The target is a gp53-like domain-containing protein from Yersinia.

Target sequence: MSLFSKRVFTTNDYIRIPDVPGGLIIQIGLIPSLLPYVIGAQAFTWALPIPFPNKLLNASLTTASTATPNSSFANLALNPANVGPVTHLTGFVQNLRTDQSVSVFYIAIGY

Starting nanobody, numbered sequentially along the chain: QVQLQESGGGLVQAGGSLRLSCAASEHLSRFAALGWFRQAPGKEREFVAAILVYNDITYYADSVKGRFTISRDNAKRTQYLQMSSLKPEDTAVYYCAATNVFLVNYPSLGYGYWGQGTQVTVSS

Here is the predicted structure of the unmutated complex.
């Protein structure tokens, strides 16, 4: 039996792992329909569910599309000299087909 | 529940100035972008201006560029639209808006949070 109440997660959500002061924060979600049915690329900015008050440690993006796996891409614009709080993810998304829309799943870890 | 509330609308003579305010019930950093839209009688709602929360880069419709300025005050949870050199064509209900996602090539898309609107009337 869990020592904690079972939780229902929403599409864009987070958890805190209390092993460090302020907690290690893991945030997850889906950025919907960034490039619907158009070949192209563009930058995007996404507001995280909560801020990372000290540092974004890492993040991973996965495109969600209805076509083959190599038909869309997403990259994170992460500054390796990263200091201070982070409230938004900035990135780049590319769609290579006109018969799909592209959304972006993310996982972001920081404190 | 996110709430947005506009204020500052009214009647102004052509060539005049007016500043609209929009107070948010939550900290502005929860949004990716803040925006203003307007709707004249019998017309569709149109984009006016947007500001990115993370870096304050701004975007404007061609019809207002050089005359309107969008800004924000994070501490007051408020965004502003400073309107100058007003024309009768600027007469509309103005809506403040906010979005969790901003698309650089489509600055008018994705807004999911809206105020109730404030009337701006520019007389000749």
């Amino acid at each position: 039996m869990s020592l904690f109440s079972k939780r229902v997660f929403t599409t864009n959500d987070y958890i805190r792992i209390p092993d460090v002061p302020g907690g290690l924060i893991i945030q997850i979600g889906l950025i919907p329909s960034l490039l619907p049915y158009v070949i192209g690329a563009q930058a995007f900015t996404w507001a995280l569910p909560i801020p990372f008050p000290n540092k974004l440690l890492n993040a991973s993006l996965t495109t969600a599309s209805t076509a083959t796996p190599n038909s869309s891409f997403a990259n994170l614009a992460l500054n390796p000299a990263n200091v201070g709080p982070v409230t938004h993810l900035t990135g780049f998304v590319q769609n290579l087909r006109t018969d799909q829309s592209v959304s972006v799943f993310y996982i972001a870890i920081g404190y | 529940q996110v709430q947005l509330q506009e204020s500052g609308g009214g009647l102004v003579q052509a060539g005049g100035s007016l500043r609209l305010s929009c107070a948010a019930s939550e900290h502005l950093s929860r949004f990716a972008a803040l925006g203003w839209f307007r709707q004249a009688p019998g017309k569709e709602r149109e984009f006016v201006a947007a500001i990115l929360v993370y870096n304050d880069i701004t975007y404007y419709a061609d019809s207002v560029k050089g005359r309107f300025t969008i800004s924000r005050d994070n501490a007051k949870r408020t965004q502003y639209l400073q309107m100058s050199s007003l024309k009768p064509e600027d007469t509309a209900v103005y809506y403040c808006a906010a979005t969790n996602v901003f698309l650089v090539n489509y600055p008018s898309l994705g807004y999911g949070y809206w105020g109730q609107g404030t009337q701006v009337t520019v007389s000749s």

All structures and binding outcomes described here are computed predictions, not measurements.

The first design makes F31→V in the nanobody's CDR1 and Y106→W in CDR3. F31 hydrogen-bonds through its backbone to target H88, while Y106 rests against target Q42. The design ranks worse than the starting sequence, which remains the template. No reliable pose emerges, so contacts cannot explain the drop.

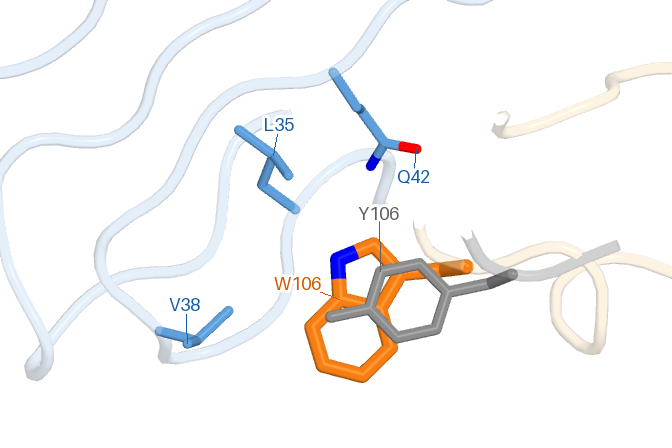
Y106→W beside target L35, V38 and Q42, with the old side chain gray, the new one orange and target residues blue. The close-ups each come from a single predicted structure, whose polar contacts are dashed; the description keeps to bonds found in a majority of the models.

Next, Y106→W is paired with R30→D, at a CDR1 residue that only grazes target A47. This too ranks worse, again without a dependable pose. The shared tryptophan may be too bulky beside Q42, though it is never tested alone.

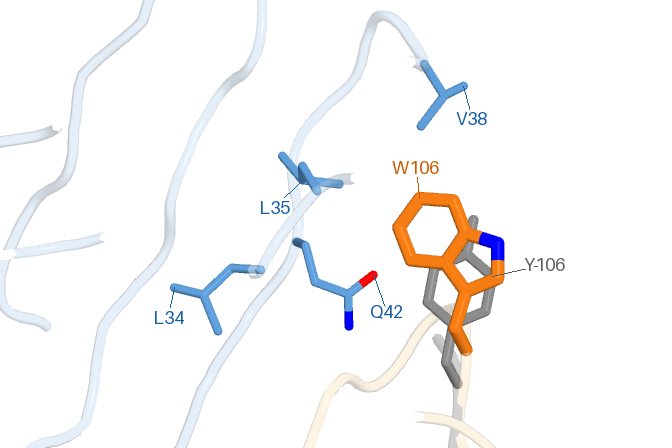
Y106→W with target L34, L35, V38 and Q42.

N100→R and V101→I change neighbors in CDR3. N100 lies against target W46 and pairs its backbone with A47, while V101 touches I31 and W46. The result ranks better and becomes the template. R100 keeps both contacts and adds a hydrogen bond to the A47 backbone, and I101 extends to target L34 and F44. Binder L103 also trades Q42 for F44. The extra bond and the fuller hydrophobic packing could both contribute.

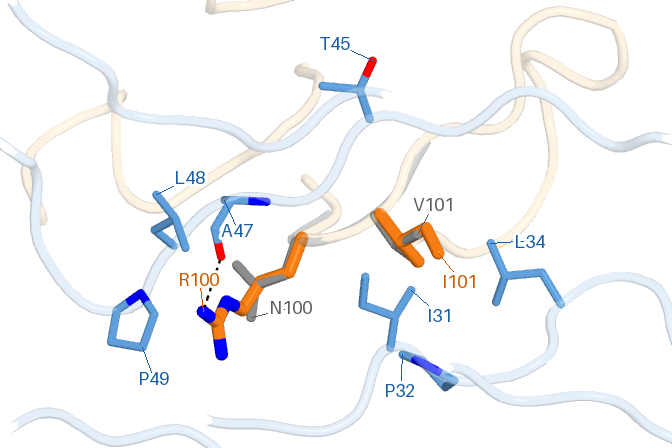
V101→I and N100→R with target I31, L34, A47 and P49.

R100→V replaces that arginine, and L103→G removes a side chain lying against target L34, L35 and F44. The pair ranks worse and is dropped. V100 touches W46 and A47 and keeps the backbone pairing but loses the extra hydrogen bond. Glycine makes only faint contact, probably leaving the hydrophobic patch uncovered.

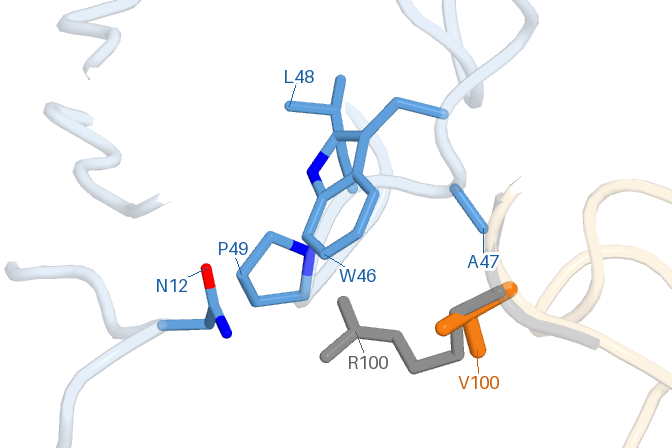
R100→V with target W46, A47 and P49.

In CDR1, S29→Y changes a residue touching target T87, and in CDR2, L52→N changes one that just brushes T45. This design ranks better, and both substitutions enter the template. The tyrosine spans T87 and P51, while the asparagine hydrogen-bonds to T45. Aromatic rings pack well on proline and an amide suits a threonine, so either could help.

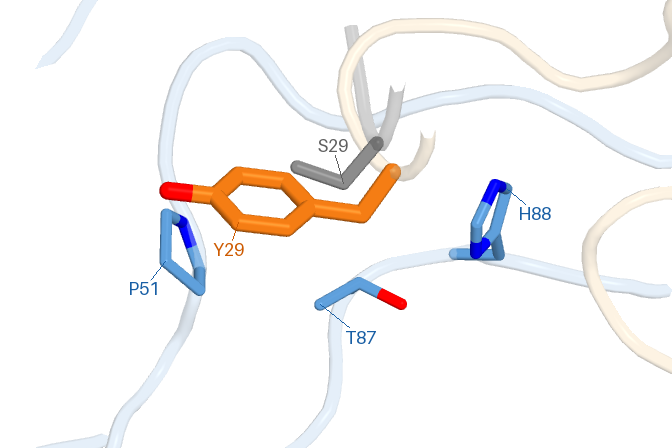
S29→Y with target P51, T87 and H88.

N52→H alters the new partner of T45, and F102→Y alters a CDR3 residue whose backbone pairs with the same threonine. Together they rank far worse. Both hydrogen bonds survive and a few contacts appear elsewhere, but binder V53 and Y54 lose target H88, and Y54 also loses T90. The larger histidine may be displacing CDR2.

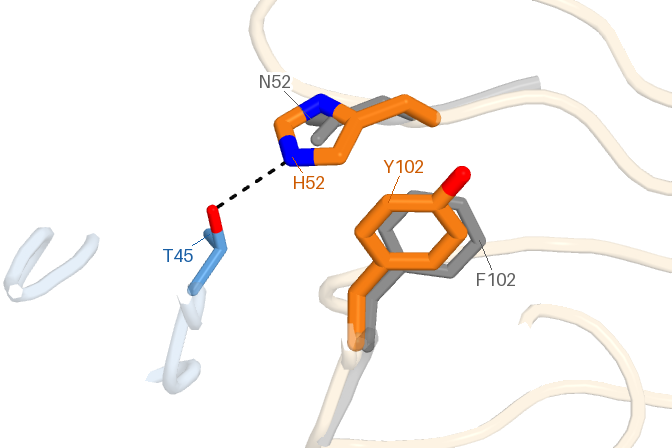
F102→Y and N52→H with target T45.

Still on the same template, V53→A trims a contact with target H88, while F102→M revisits the position paired with T45. The ranking is about the same, and neither is kept. Alanine hardly reaches H88 and methionine retains the backbone bond, suggesting that neither the valine contact nor the aromatic ring is essential.

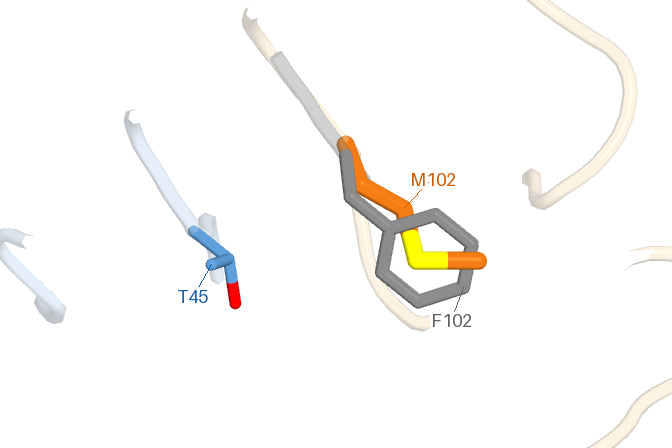
F102→M with target T45.

F102→I comes with V104→A, at a residue that both packs against target A43 and pairs with its backbone. The design ranks better and takes over as the template. I102 adds side-chain packing on T45, while A104 keeps only the backbone bond. Binder N52, Y106 and L109 gain contact with T45, Q42 and L34 respectively, although I101 loses F44. A β-branched isoleucine favors an extended backbone, which may suit pairing with this target strand.

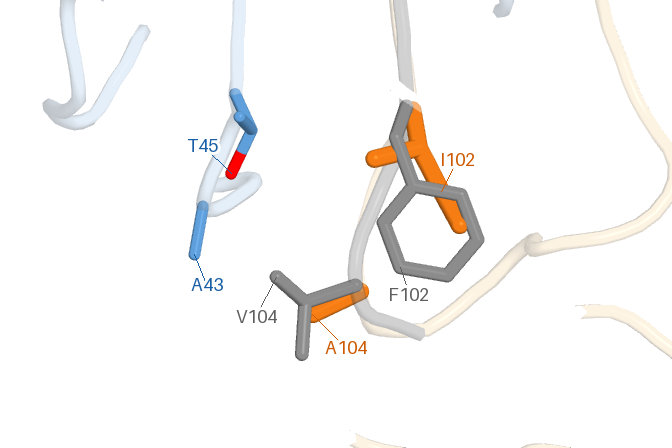
F102→I and V104→A with target A43 and T45.

L103→I and L109→G change two CDR3 leucines, the first touching target L34, Q42 and F44, the second L34. This ranks far worse, with no trustworthy pose. Reshaping one leucine and removing the other may strip the cover from L34, but their effects cannot be separated.

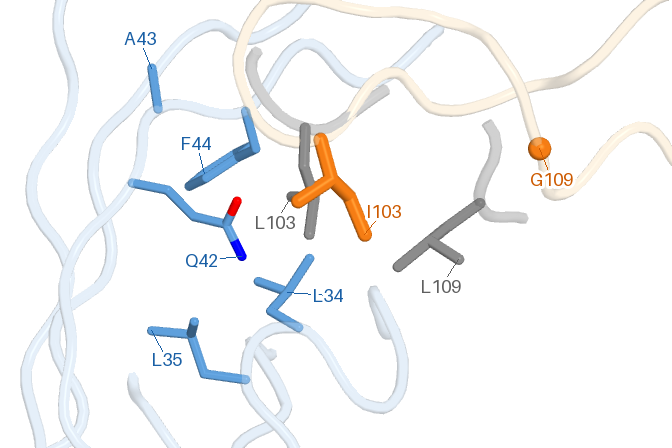
L103→I and L109→G with target L34, Q42 and F44.

Y29→Q replaces the ring on target P51 and T87, and I102→Y replaces the side chain on T45. The template stays, as the design ranks worse. Q29 reaches only T87, and Y102 keeps its backbone bond, but neither it nor N52 packs on T45. Looser packing there may contribute.

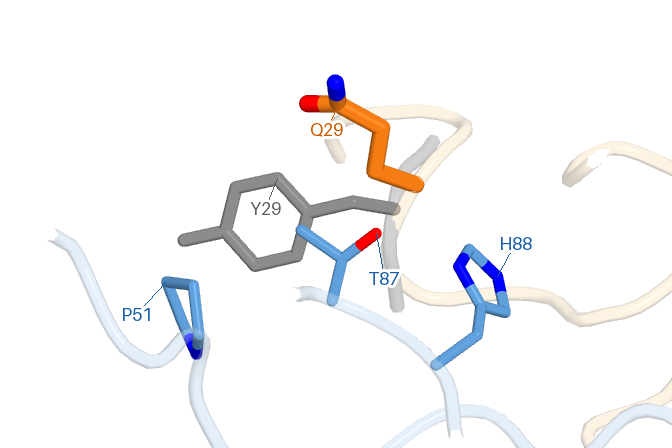
Y29→Q with target P51, T87 and H88.

N52→H, at the residue bonded to T45, is now combined with I101→M, at the one nestled among target I31, L34 and W46. The combination ranks far worse. H52 makes no stable contact and M101 misses I31. Binder A32, Y54 and L103 also lose W46, T90 and F44 respectively, suggesting a disturbance across all three loops.

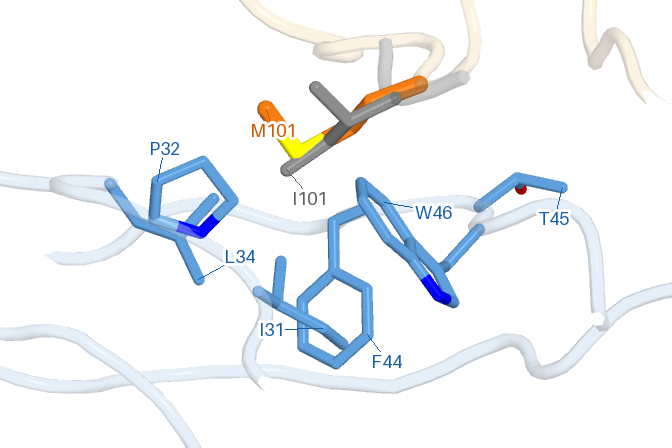
I101→M with target I31, L34, F44 and W46.

The next design makes Y29→N, at the contact with P51 and T87, and L109→M, at the contact with L34. It ranks worse. Asparagine retains only T87, methionine scarcely meets L34, and binder V53 slips off H88. Reduced nonpolar contact is a plausible cause.

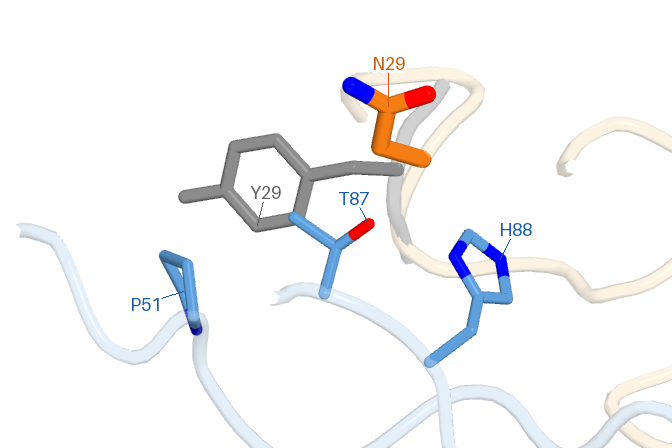
Y29→N with target P51, T87 and H88.

R30→S shortens a side chain that skims target A47 and P49, while L109→Y puts a ring in place of the leucine on L34. These rank worse than the template. S30 still skims A47, and Y109 leaves L34 to pack on target S33 and hydrogen-bond to its backbone. The new polar contact apparently does not repay what is lost.

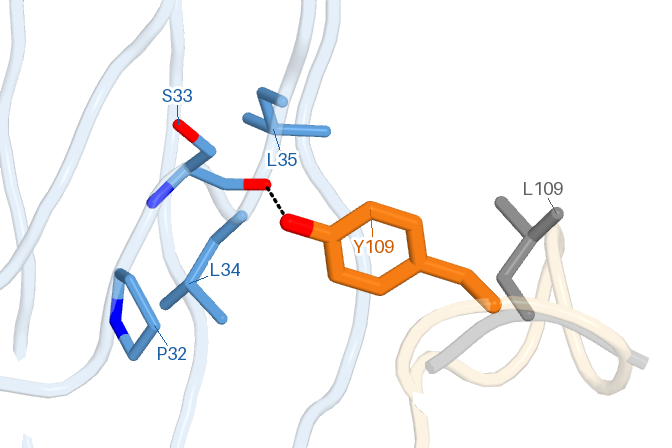
L109→Y with target P32, S33, L34 and L35.

Y29→V and Y54→L replace two tyrosines, one on target P51 and T87, the other on T45, H88 and T90. The design ranks about level, and the template is unchanged. V29 loses P51 and L54 loses T90, and the contacts do not explain why this is tolerated. Reaching P51 therefore seems dispensable, and nonpolar character at 29 may matter more.

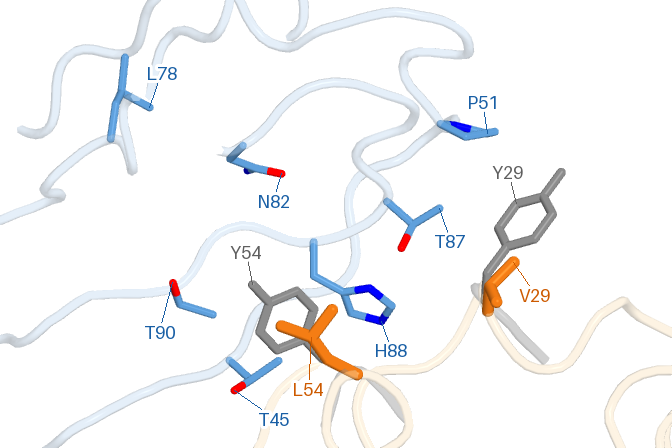
Y54→L and Y29→V with target T45, P51, T87, H88 and T90.

R100→A removes the arginine engaging target W46 and A47, and N105→E changes a residue in slight contact with Q42. The outcome is a worse ranking. E105 now packs on Q42, but A100 lacks the extra bond to A47, and binder L109 leaves L34. Those losses may outweigh the gain.

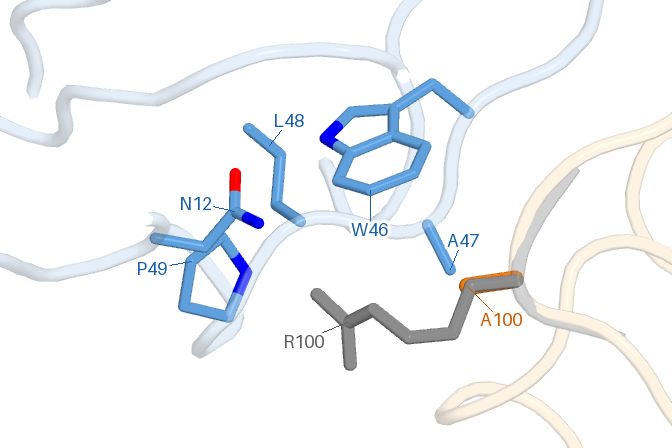
R100→A with target W46, A47 and P49.

F31→W enlarges the residue whose backbone bonds to target H88, and I101→L reshapes the one on I31, L34 and W46. The ranking hardly moves, so neither is adopted. W31 keeps the backbone bond, and L101 keeps all three partners and adds P32. Leucine seems to fill this hydrophobic site about as well as isoleucine.

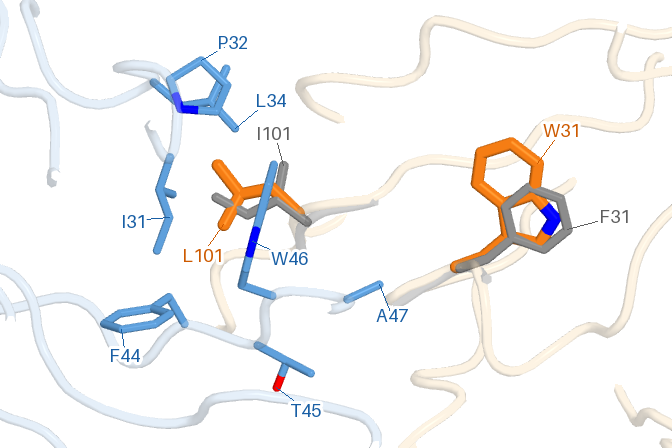
I101→L and F31→W with target I31, P32, L34 and W46.

R100→D reverses the charge beside target W46 and A47, while L109→M again replaces the leucine on L34. This design ranks worse. D100 retains the packing and backbone pairing but not the extra bond, as expected of a side chain that cannot donate one to a carbonyl. M109 shifts to L35, which may also cost something.

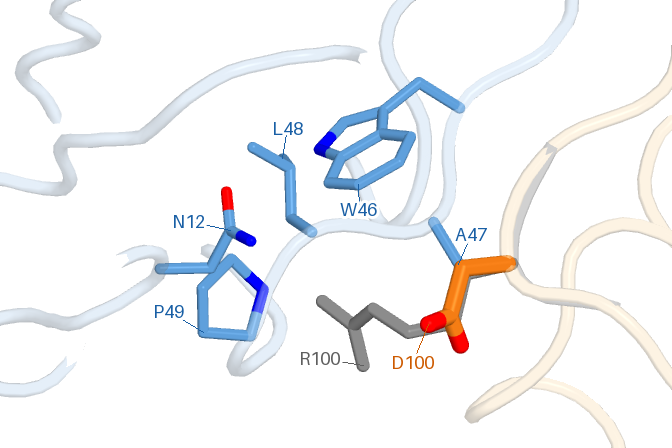
R100→D with target W46, A47 and P49.

L103→R changes the leucine on target L34, Q42 and F44, and Y106→P changes the tyrosine on L35 and Q42. The design ranks far worse and yields no credible pose. A charge on this hydrophobic patch is probably costly, and proline could also distort the loop.

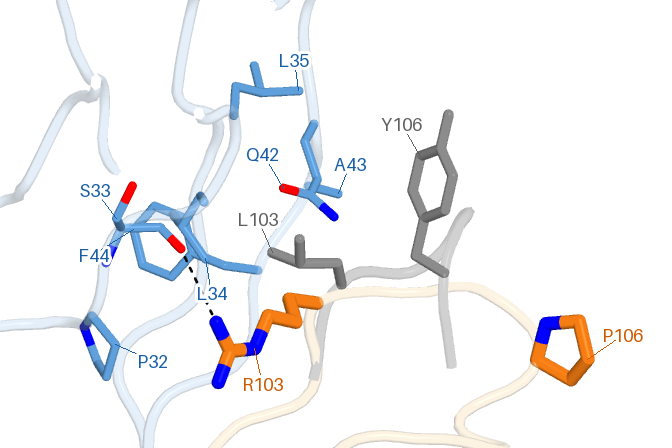
L103→R and Y106→P with target L34, L35, Q42 and F44.

N52→H, at the T45 contact, is joined by I101→W, at the site formed by I31, L34 and W46. Here the ranking is far worse, and no pose can be trusted. Tryptophan may overfill the site, but every design carrying H52 falls steeply, so the histidine is also suspect.

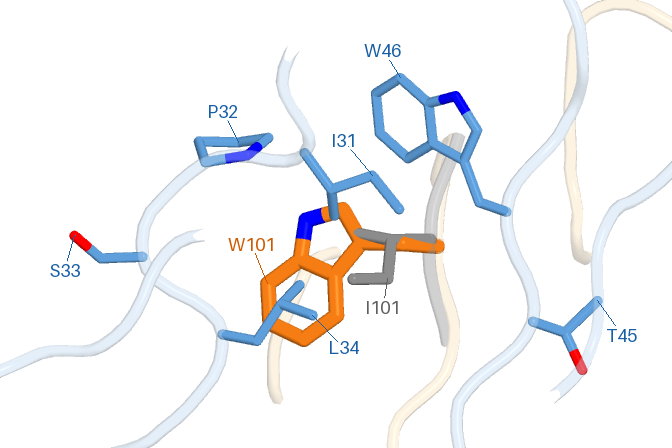
I101→W with target I31, P32, L34 and W46.

The best design is the standing template, carrying S29→Y, L52→N, N100→R, V101→I, F102→I and V104→A. It ranks far better than the start, with a moderately confident predicted interface.

Final sequence: QVQLQESGGGLVQAGGSLRLSCAASEHLYRFAALGWFRQAPGKEREFVAAINVYNDITYYADSVKGRFTISRDNAKRTQYLQMSSLKPEDTAVYYCAATRIILANYPSLGYGYWGQGTQVTVSS

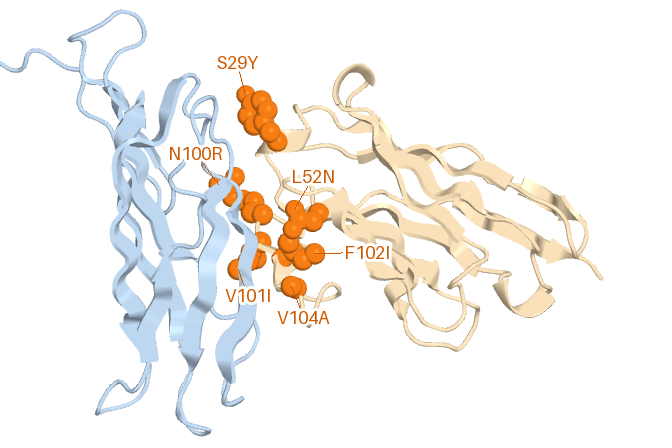
The final complex, with the target pale blue, the binder pale orange and side chains that differ from the start as orange spheres.

For this target, the predictions favor a CDR3 that runs along the edge of a strand, with binder 100, 102 and 104 pairing their backbones with target A47, T45 and A43. Along it they favor arginine at 100 for its extra hydrogen bond, isoleucine or leucine at 101, and isoleucine at 102, with alanine sufficient at 104. Leucines at 103 and 109 cover target L34, and tyrosine at 106 lies on L35 and Q42. In the other loops, the preferences are asparagine at 52 for T45, tyrosine or valine at 29 by T87, an aromatic at 31, and tyrosine or leucine at 54 by H88.

The predictions disfavor histidine at 52 most consistently. They also argue against amides at 29, short side chains at 100, methionine or tryptophan at 101, tyrosine at 102, tryptophan or proline at 106, and replacing either leucine over L34. Because every substitution is tested in a pair, these individual preferences remain inferences.